# Fitting a helical minibinder to a nonstructural protein of Dulem virus 169

How can a helix grip a surface made of β-strands? This site on a nonstructural protein of Dulem virus 169 mixes hydrophobic and aromatic side chains with acidic residues and exposed backbone. A binder has to cover the greasy parts without stranding polar groups away from water or a hydrogen-bond partner.

Target sequence: MKKFLYVSFDSCAGMYSFFGEFVNDAVATRHFNSLVKDTPVPSDFCLYRTGSYLTETGVIDAEHDVVFICRGEKVM

Starting binder, 83 residues: SNAEFSLFLSQLNDKELEKFAKELKKKIKKLAKDKNKSPEEVQILARMAVYVQMDLLIQFLQNGPEDGKKAAAEFAKVVRSLS

Backbone model:
């Protein structure tokens, strides 16, 4: 099974964090939006995809760049 | 337990993380040759190795070049060296 790997960036803190693993960008975005809506300034946060891996082997396929997915938004 | 593992990893520097990733890779290779292996145990080790490598990427993004492309290149280099 292939899972994609994501990091988030908090521009207020200047901090990157491992966001998680998800089956695709849409599921990752849904989780990201769910979390950032509870923060004081959702637009401080950005979501990036960094690669994928096979769950059976742990072999990572790294992206050639961090891939911008979305920014947190105050509106639903 | 995932939260405990992530906290443990966050306390390691980049050299310690790379060493730990190499150890996990060796365990995965040994386990892949074991005819009595548990598929679940292999998947747990694989996920642990991936998470260790993601913490290395976080350190490259945080402390390395300002350009995400350069951080991704450093990460890809580490991933290749562990293959």

The binder meets the target with helices 3 and 4. All structures here come from models, and every effect on binding is computed from them rather than measured. Each mutant adds one edit to the parent, the best design so far, and is compared with it.

## The middle of helix 3

What happens with M54F, which trades a flexible side chain for an aromatic ring?

Result: The mutant ranks far worse. The binder's Met54 rests against target Leu5 and Phe18, whereas with Phe54 no reliable binding pose emerges. A rigid ring probably cannot fit a space that methionine bends into.

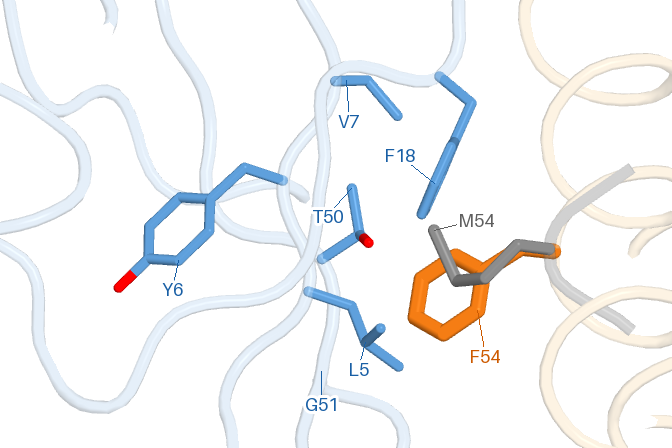
M54F near target Leu5, Val7, Phe18 and Thr50, with the old side chain gray, the new one orange and target residues blue. Throughout, dashed lines are the polar contacts of just the one model drawn; the text counts only contacts that most of the models share.

## Around the binding face

How does helix 4 take a negative charge, as in A76D?

Result: The edit is predicted to destabilize the complex greatly. The binder's Ala76 grazes target Ala62, while Asp76 finds no steady partner. The pose shifts, and binder Lys69 and Ala72 lose their packing on target Asp65, as does binder Phe75 on Ala62. The target's acidic loop may repel the carboxylate.

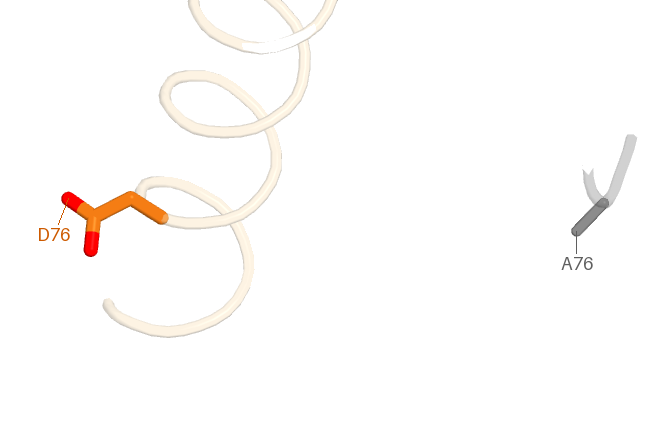
A76D, with the old binder laid onto the new pose and no target residue near enough to draw.

Does S6A, which removes a hydroxyl from helix 1, matter?

Result: This mutant is expected to be a weaker binder. Neither residue holds a target contact, so the cause is unclear. The binder moves, bringing its Val79 onto target Gly58 but giving up packing on target Asp65 and Ala62.

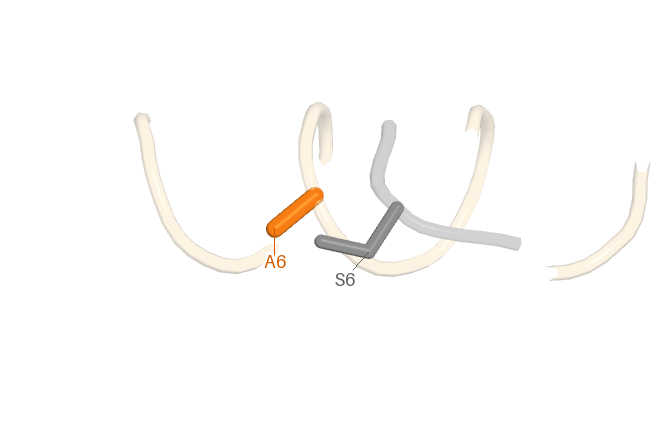
S6A, with no target residue near enough to draw.

What about D55F, which replaces an acid on helix 3 with a hydrophobic ring?

Result: It ranks worse. The binder's Asp55 has no steady target contact, and Phe55 reaches target Phe18. The shifted pose adds other contacts with target Phe18, Tyr53 and Glu56, but binder Gln53 leaves target Ile60 and the packing on target Asp65 goes. The gains apparently fail to repay the rearrangement.

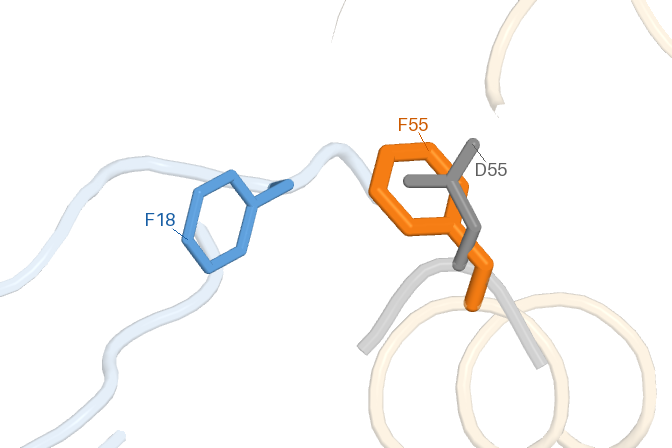
D55F beside target Phe18.

What does Q43S do by shortening a polar side chain early in helix 3?

Result: It is expected to reduce affinity. Glutamine and serine both just brush target Thr55 and Glu56, so the contacts do not explain the difference.

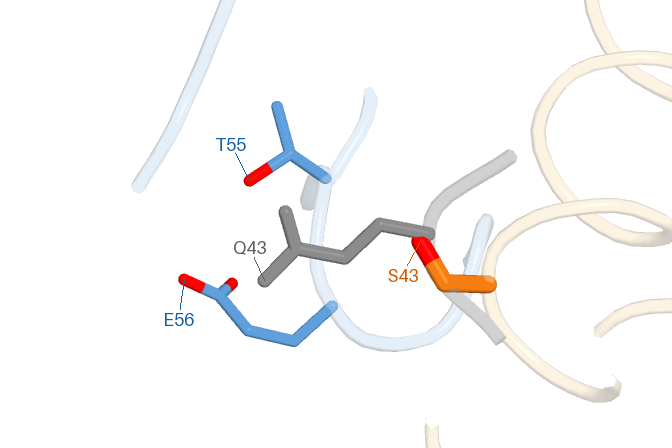
Q43S beside target Thr55 and Glu56.

## The face of helix 4

Can a smaller, more polar ring serve here, as in F75H?

Result: The edit is predicted to destabilize the complex. The binder's Phe75 lies against target Ile60 and Ala62, while His75 only skims Ala62. Histidine likely covers this nonpolar patch less well.

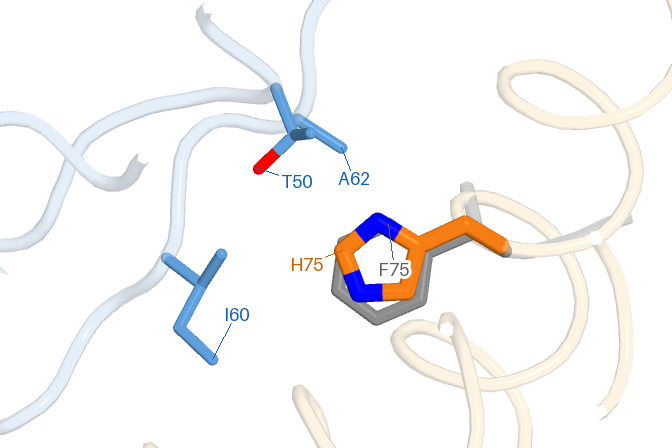
F75H with target Thr50, Ile60 and Ala62.

And K69F, which exchanges a positive charge for a ring?

Result: The mutant ranks far worse. The binder's Lys69 packs against target Asp65 and hydrogen-bonds to it through the backbone. Phe69 touches target Asp65 and Val66 but lacks that bond. As the pose shifts, binder Ala46 meets target Gly58, while binder Ala72 and Phe75 leave target Asp65 and Ala62, respectively. Lysine probably suits this acidic loop better.

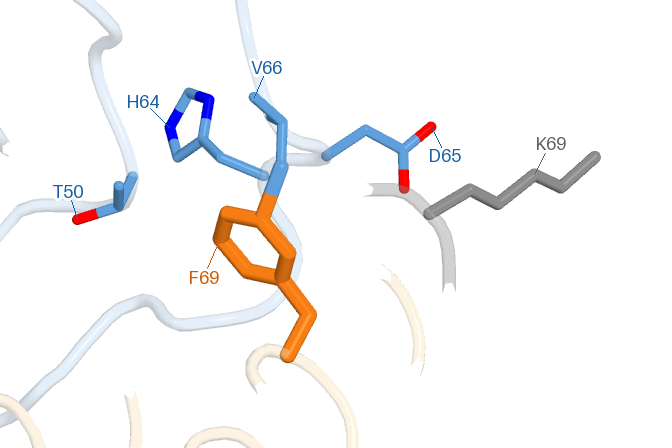
K69F with target His64, Asp65 and Val66, the old binder laid onto the new pose.

## Along helix 3

How does I58T fare, keeping a branched side chain but making it smaller and polar?

Result: A weaker binder is expected. The binder's Ile58 spans target Val7, Tyr16, Ser17 and Phe18. Thr58 no longer reaches Val7, and binder Gln62 loses its hydrogen bond to the backbone of target Gly14. The site seems to need isoleucine's nonpolar bulk.

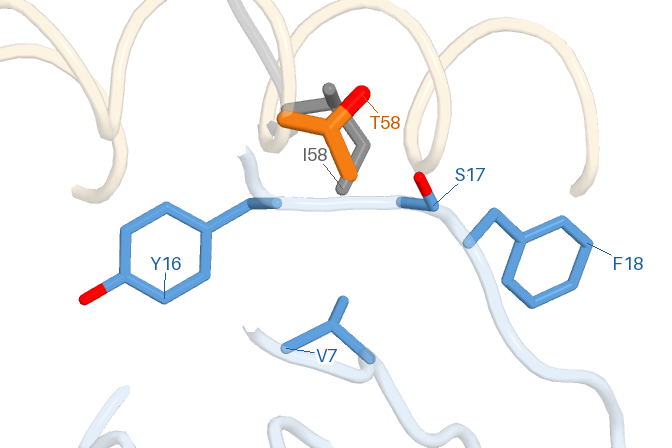
I58T with target Val7, Tyr16, Ser17 and Phe18.

What follows when Q43K adds a positive charge?

Result: The mutant ranks worse. The glancing contact of binder Gln43 with target Thr55 and Glu56 disappears, and Lys43 forms no steady salt bridge. The bond from binder Gln62 to target Gly14 is also lost.

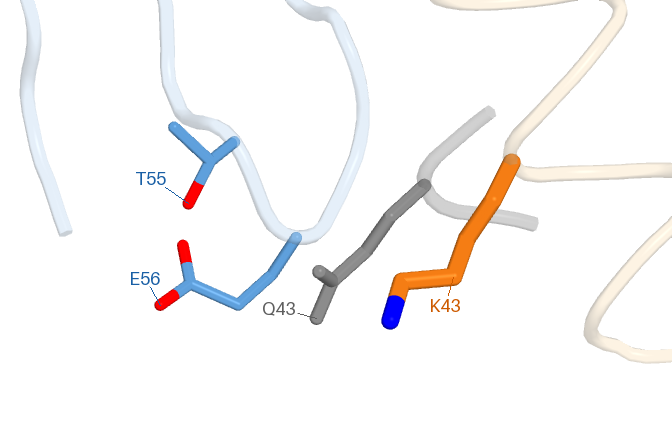
Q43K with target Thr55 and Glu56.

What does a positive charge do one position earlier, in V42R?

Result: The edit is expected to reduce affinity. Valine and arginine each make only faint contact with target Glu56, which leaves the loss unexplained. A nearby opposite charge does not guarantee a salt bridge.

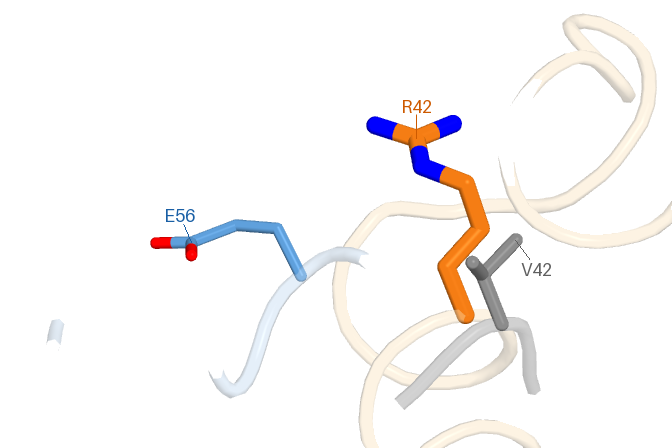
V42R beside target Glu56.

What about V42I, which enlarges the same side chain by one carbon?

Result: It ranks better and becomes the parent. The binder's Ile42 only grazes target Glu56, as Val42 does, so the contacts offer no explanation. Isoleucine generally suits a helix better than valine, but so does arginine, so nonpolar shape may also matter.

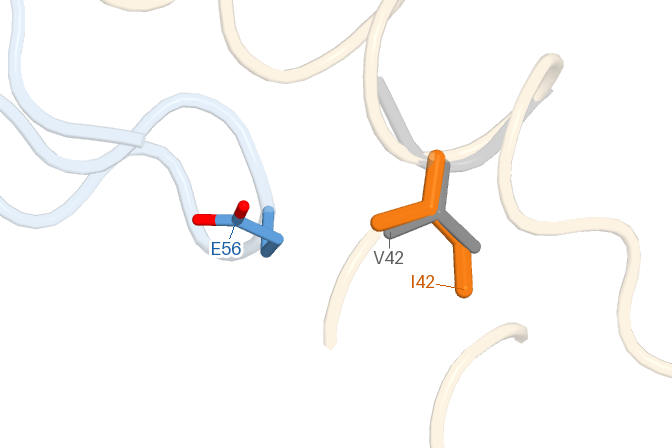
V42I beside target Glu56.

## The C-terminal part of helix 3

With Ile42 carried forward, how does the long, charged side chain of I58R fare?

Result: The mutant is expected to be a much weaker binder. The parent's Ile58 sits on target Val7, Tyr16, Ser17 and Phe18, but the Arg58 mutant cannot be placed with confidence. Together with I58T, this suggests that polar groups are costly to bury here.

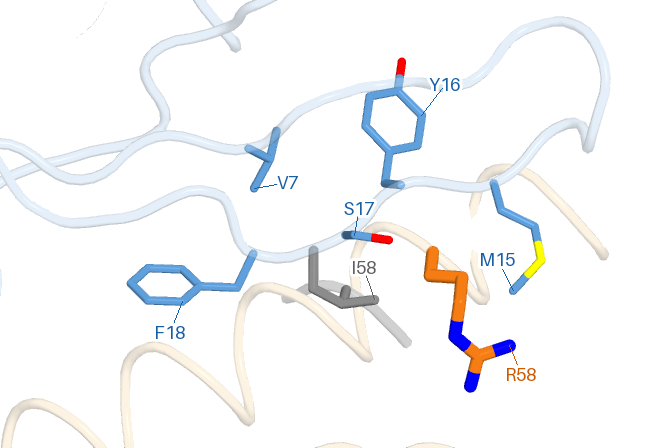
I58R with target Val7, Met15, Tyr16, Ser17 and Phe18.

What does arginine do a turn further along, in L61R?

Result: It is predicted to destabilize the complex severely. The binder's Leu61 leans on target Tyr16, and with Arg61 the binding pose is uncertain. A charge is probably a poor substitute for that hydrophobic contact.

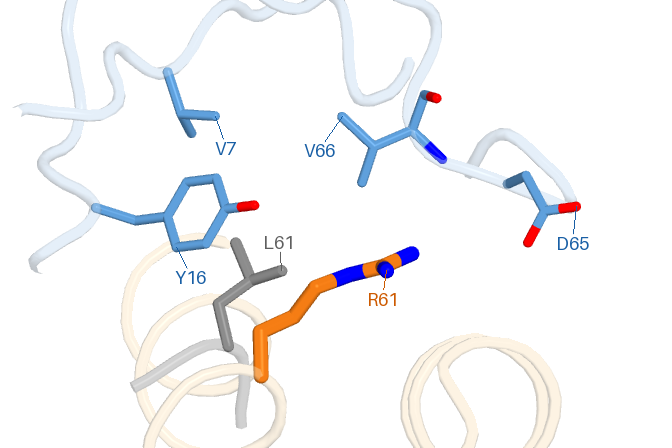
L61R with target Val7, Tyr16, Asp65 and Val66.

What if L61G removes the side chain altogether?

Result: The mutant ranks far worse. The binder's Gly61 scarcely reaches target Gly14 and Tyr16. The pose shifts, adding contacts with target Tyr53 and Leu5, while binder Val50, Gln53 and Leu57 part from target Gly58, Ile60 and Thr50, respectively. Glycine gives up leucine's packing and may also loosen the helix.

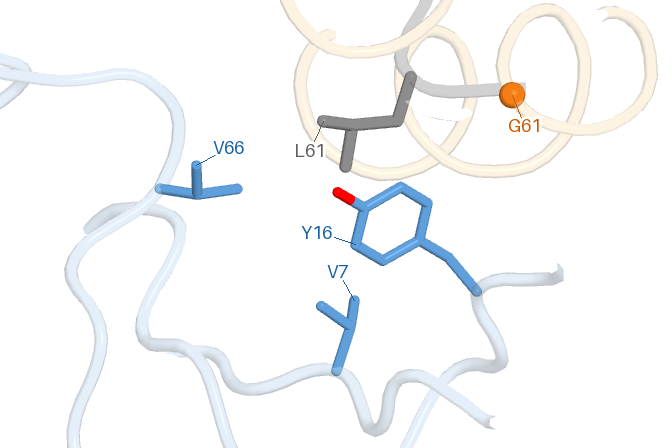
L61G with target Val7, Tyr16 and Val66.

And if L61F supplies a larger hydrophobic side chain?

Result: The edit is expected to reduce affinity sharply. The binder's Phe61 reaches target Val7 and Val66 as well as Tyr16, but the hydrogen bonds from binder Gln62 to target Gly14 and from binder Lys69 to target Asp65 vanish. Taken together, the mutants at this position suggest a need for leucine's size and shape as well as its hydrophobicity.

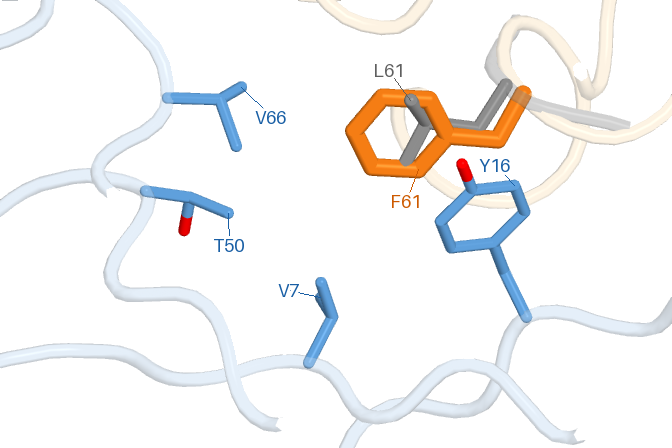
L61F with target Val7, Tyr16, Thr50 and Val66.

## The rim of the interface

What comes of A73M, which lengthens a side chain on helix 4?

Result: It is predicted to stabilize the complex, and this mutant becomes the parent. The binder's Ala73 has no steady target contact, whereas Met73 settles against target His64. The flexible chain plausibly extends the interface without disturbing its neighbours.

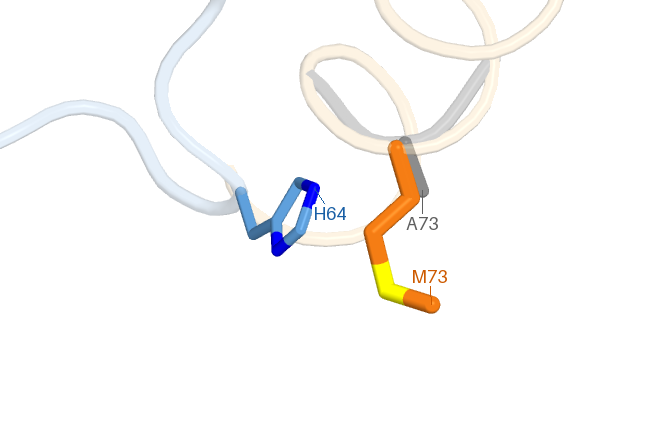
A73M beside target His64.

On a parent carrying V42I/A73M, what does the imidazole ring of Q43H do to helix 3?

Result: The mutant ranks worse. The binder's His43 packs against target Thr55, which Gln43 only brushes, but binder Tyr51 loses its packing on target Glu21. Serine, lysine and histidine all trail glutamine here, with no shared cause evident in the contacts.

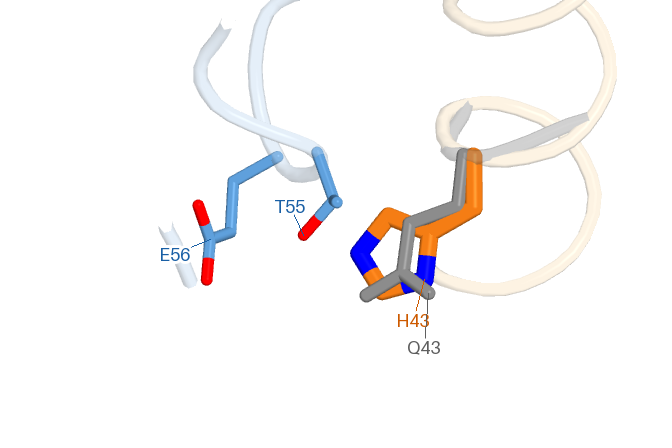
Q43H with target Thr55 and Glu56.

How does P65N, in the loop between helices 3 and 4, affect the design?

Result: A much weaker binder is expected. Neither residue touches the target steadily. Binder Met54 and Leu61 gain contacts with target Thr50 and Val66, respectively, but binder Val50 leaves target Gly58 and binder Lys69 lets go of target Asp65. Proline's rigidity may help to position the two helices.

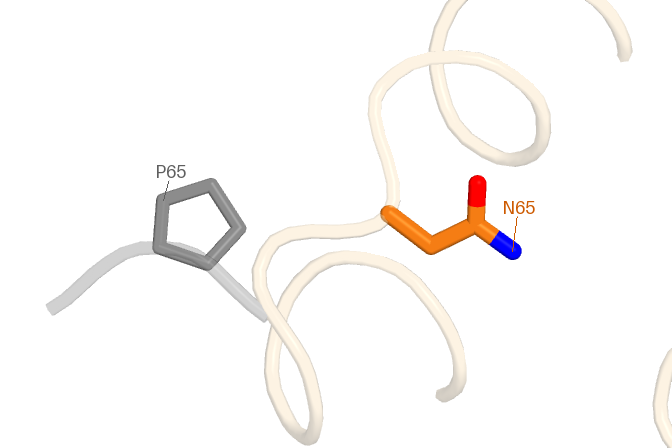
P65N, with the old binder laid onto the new pose and no target residue near enough to draw.

## The whole interface

The best design carries V42I/A73M. It ranks far better than the starting binder, and its interface is predicted with confidence.

Final sequence: SNAEFSLFLSQLNDKELEKFAKELKKKIKKLAKDKNKSPEEIQILARMAVYVQMDLLIQFLQNGPEDGKKAAMEFAKVVRSLS

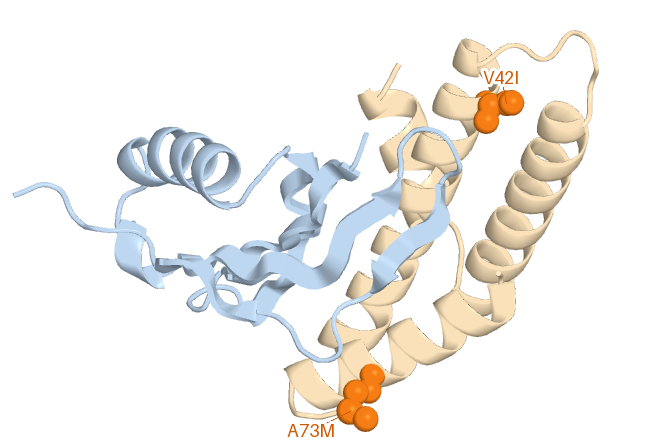
The final complex, with the target pale blue, the binder pale orange and the V42I/A73M side chains as orange spheres.

The predictions favor a closely fitted nonpolar stripe on the binder's helix 3. Val50 covers target Leu5, Tyr53, Gly58 and Ile60, flexible Met54 meets target Leu5 and Phe18, and Leu57 meets target Thr50. Ile58 spans target Val7 and Tyr16 through Phe18, with Leu61 also on Tyr16. Polar binder residues flank the stripe: Arg47 forms a salt bridge and Tyr51 a hydrogen bond with target Glu21, while Gln62 bonds to the backbone of target Gly14 and Tyr16. Of these binder positions, only 54, 58 and 61 are tested directly.

On helix 4, the predictions favor Lys69 at target Asp65, Met73 at target His64, and hydrophobic Phe75 over target Ile60 and Ala62. Elsewhere in the binder they prefer Ile42 and retain Ser6, Gln43, Asp55, Pro65 and Ala76, although these have little or no contact with the target. They disfavor polar or charged residues at binder position 58, charge or glycine at 61, aromatic rings at 54, 61 or 69, and edits that gain new contacts at the expense of those with target Asp65 or Gly14.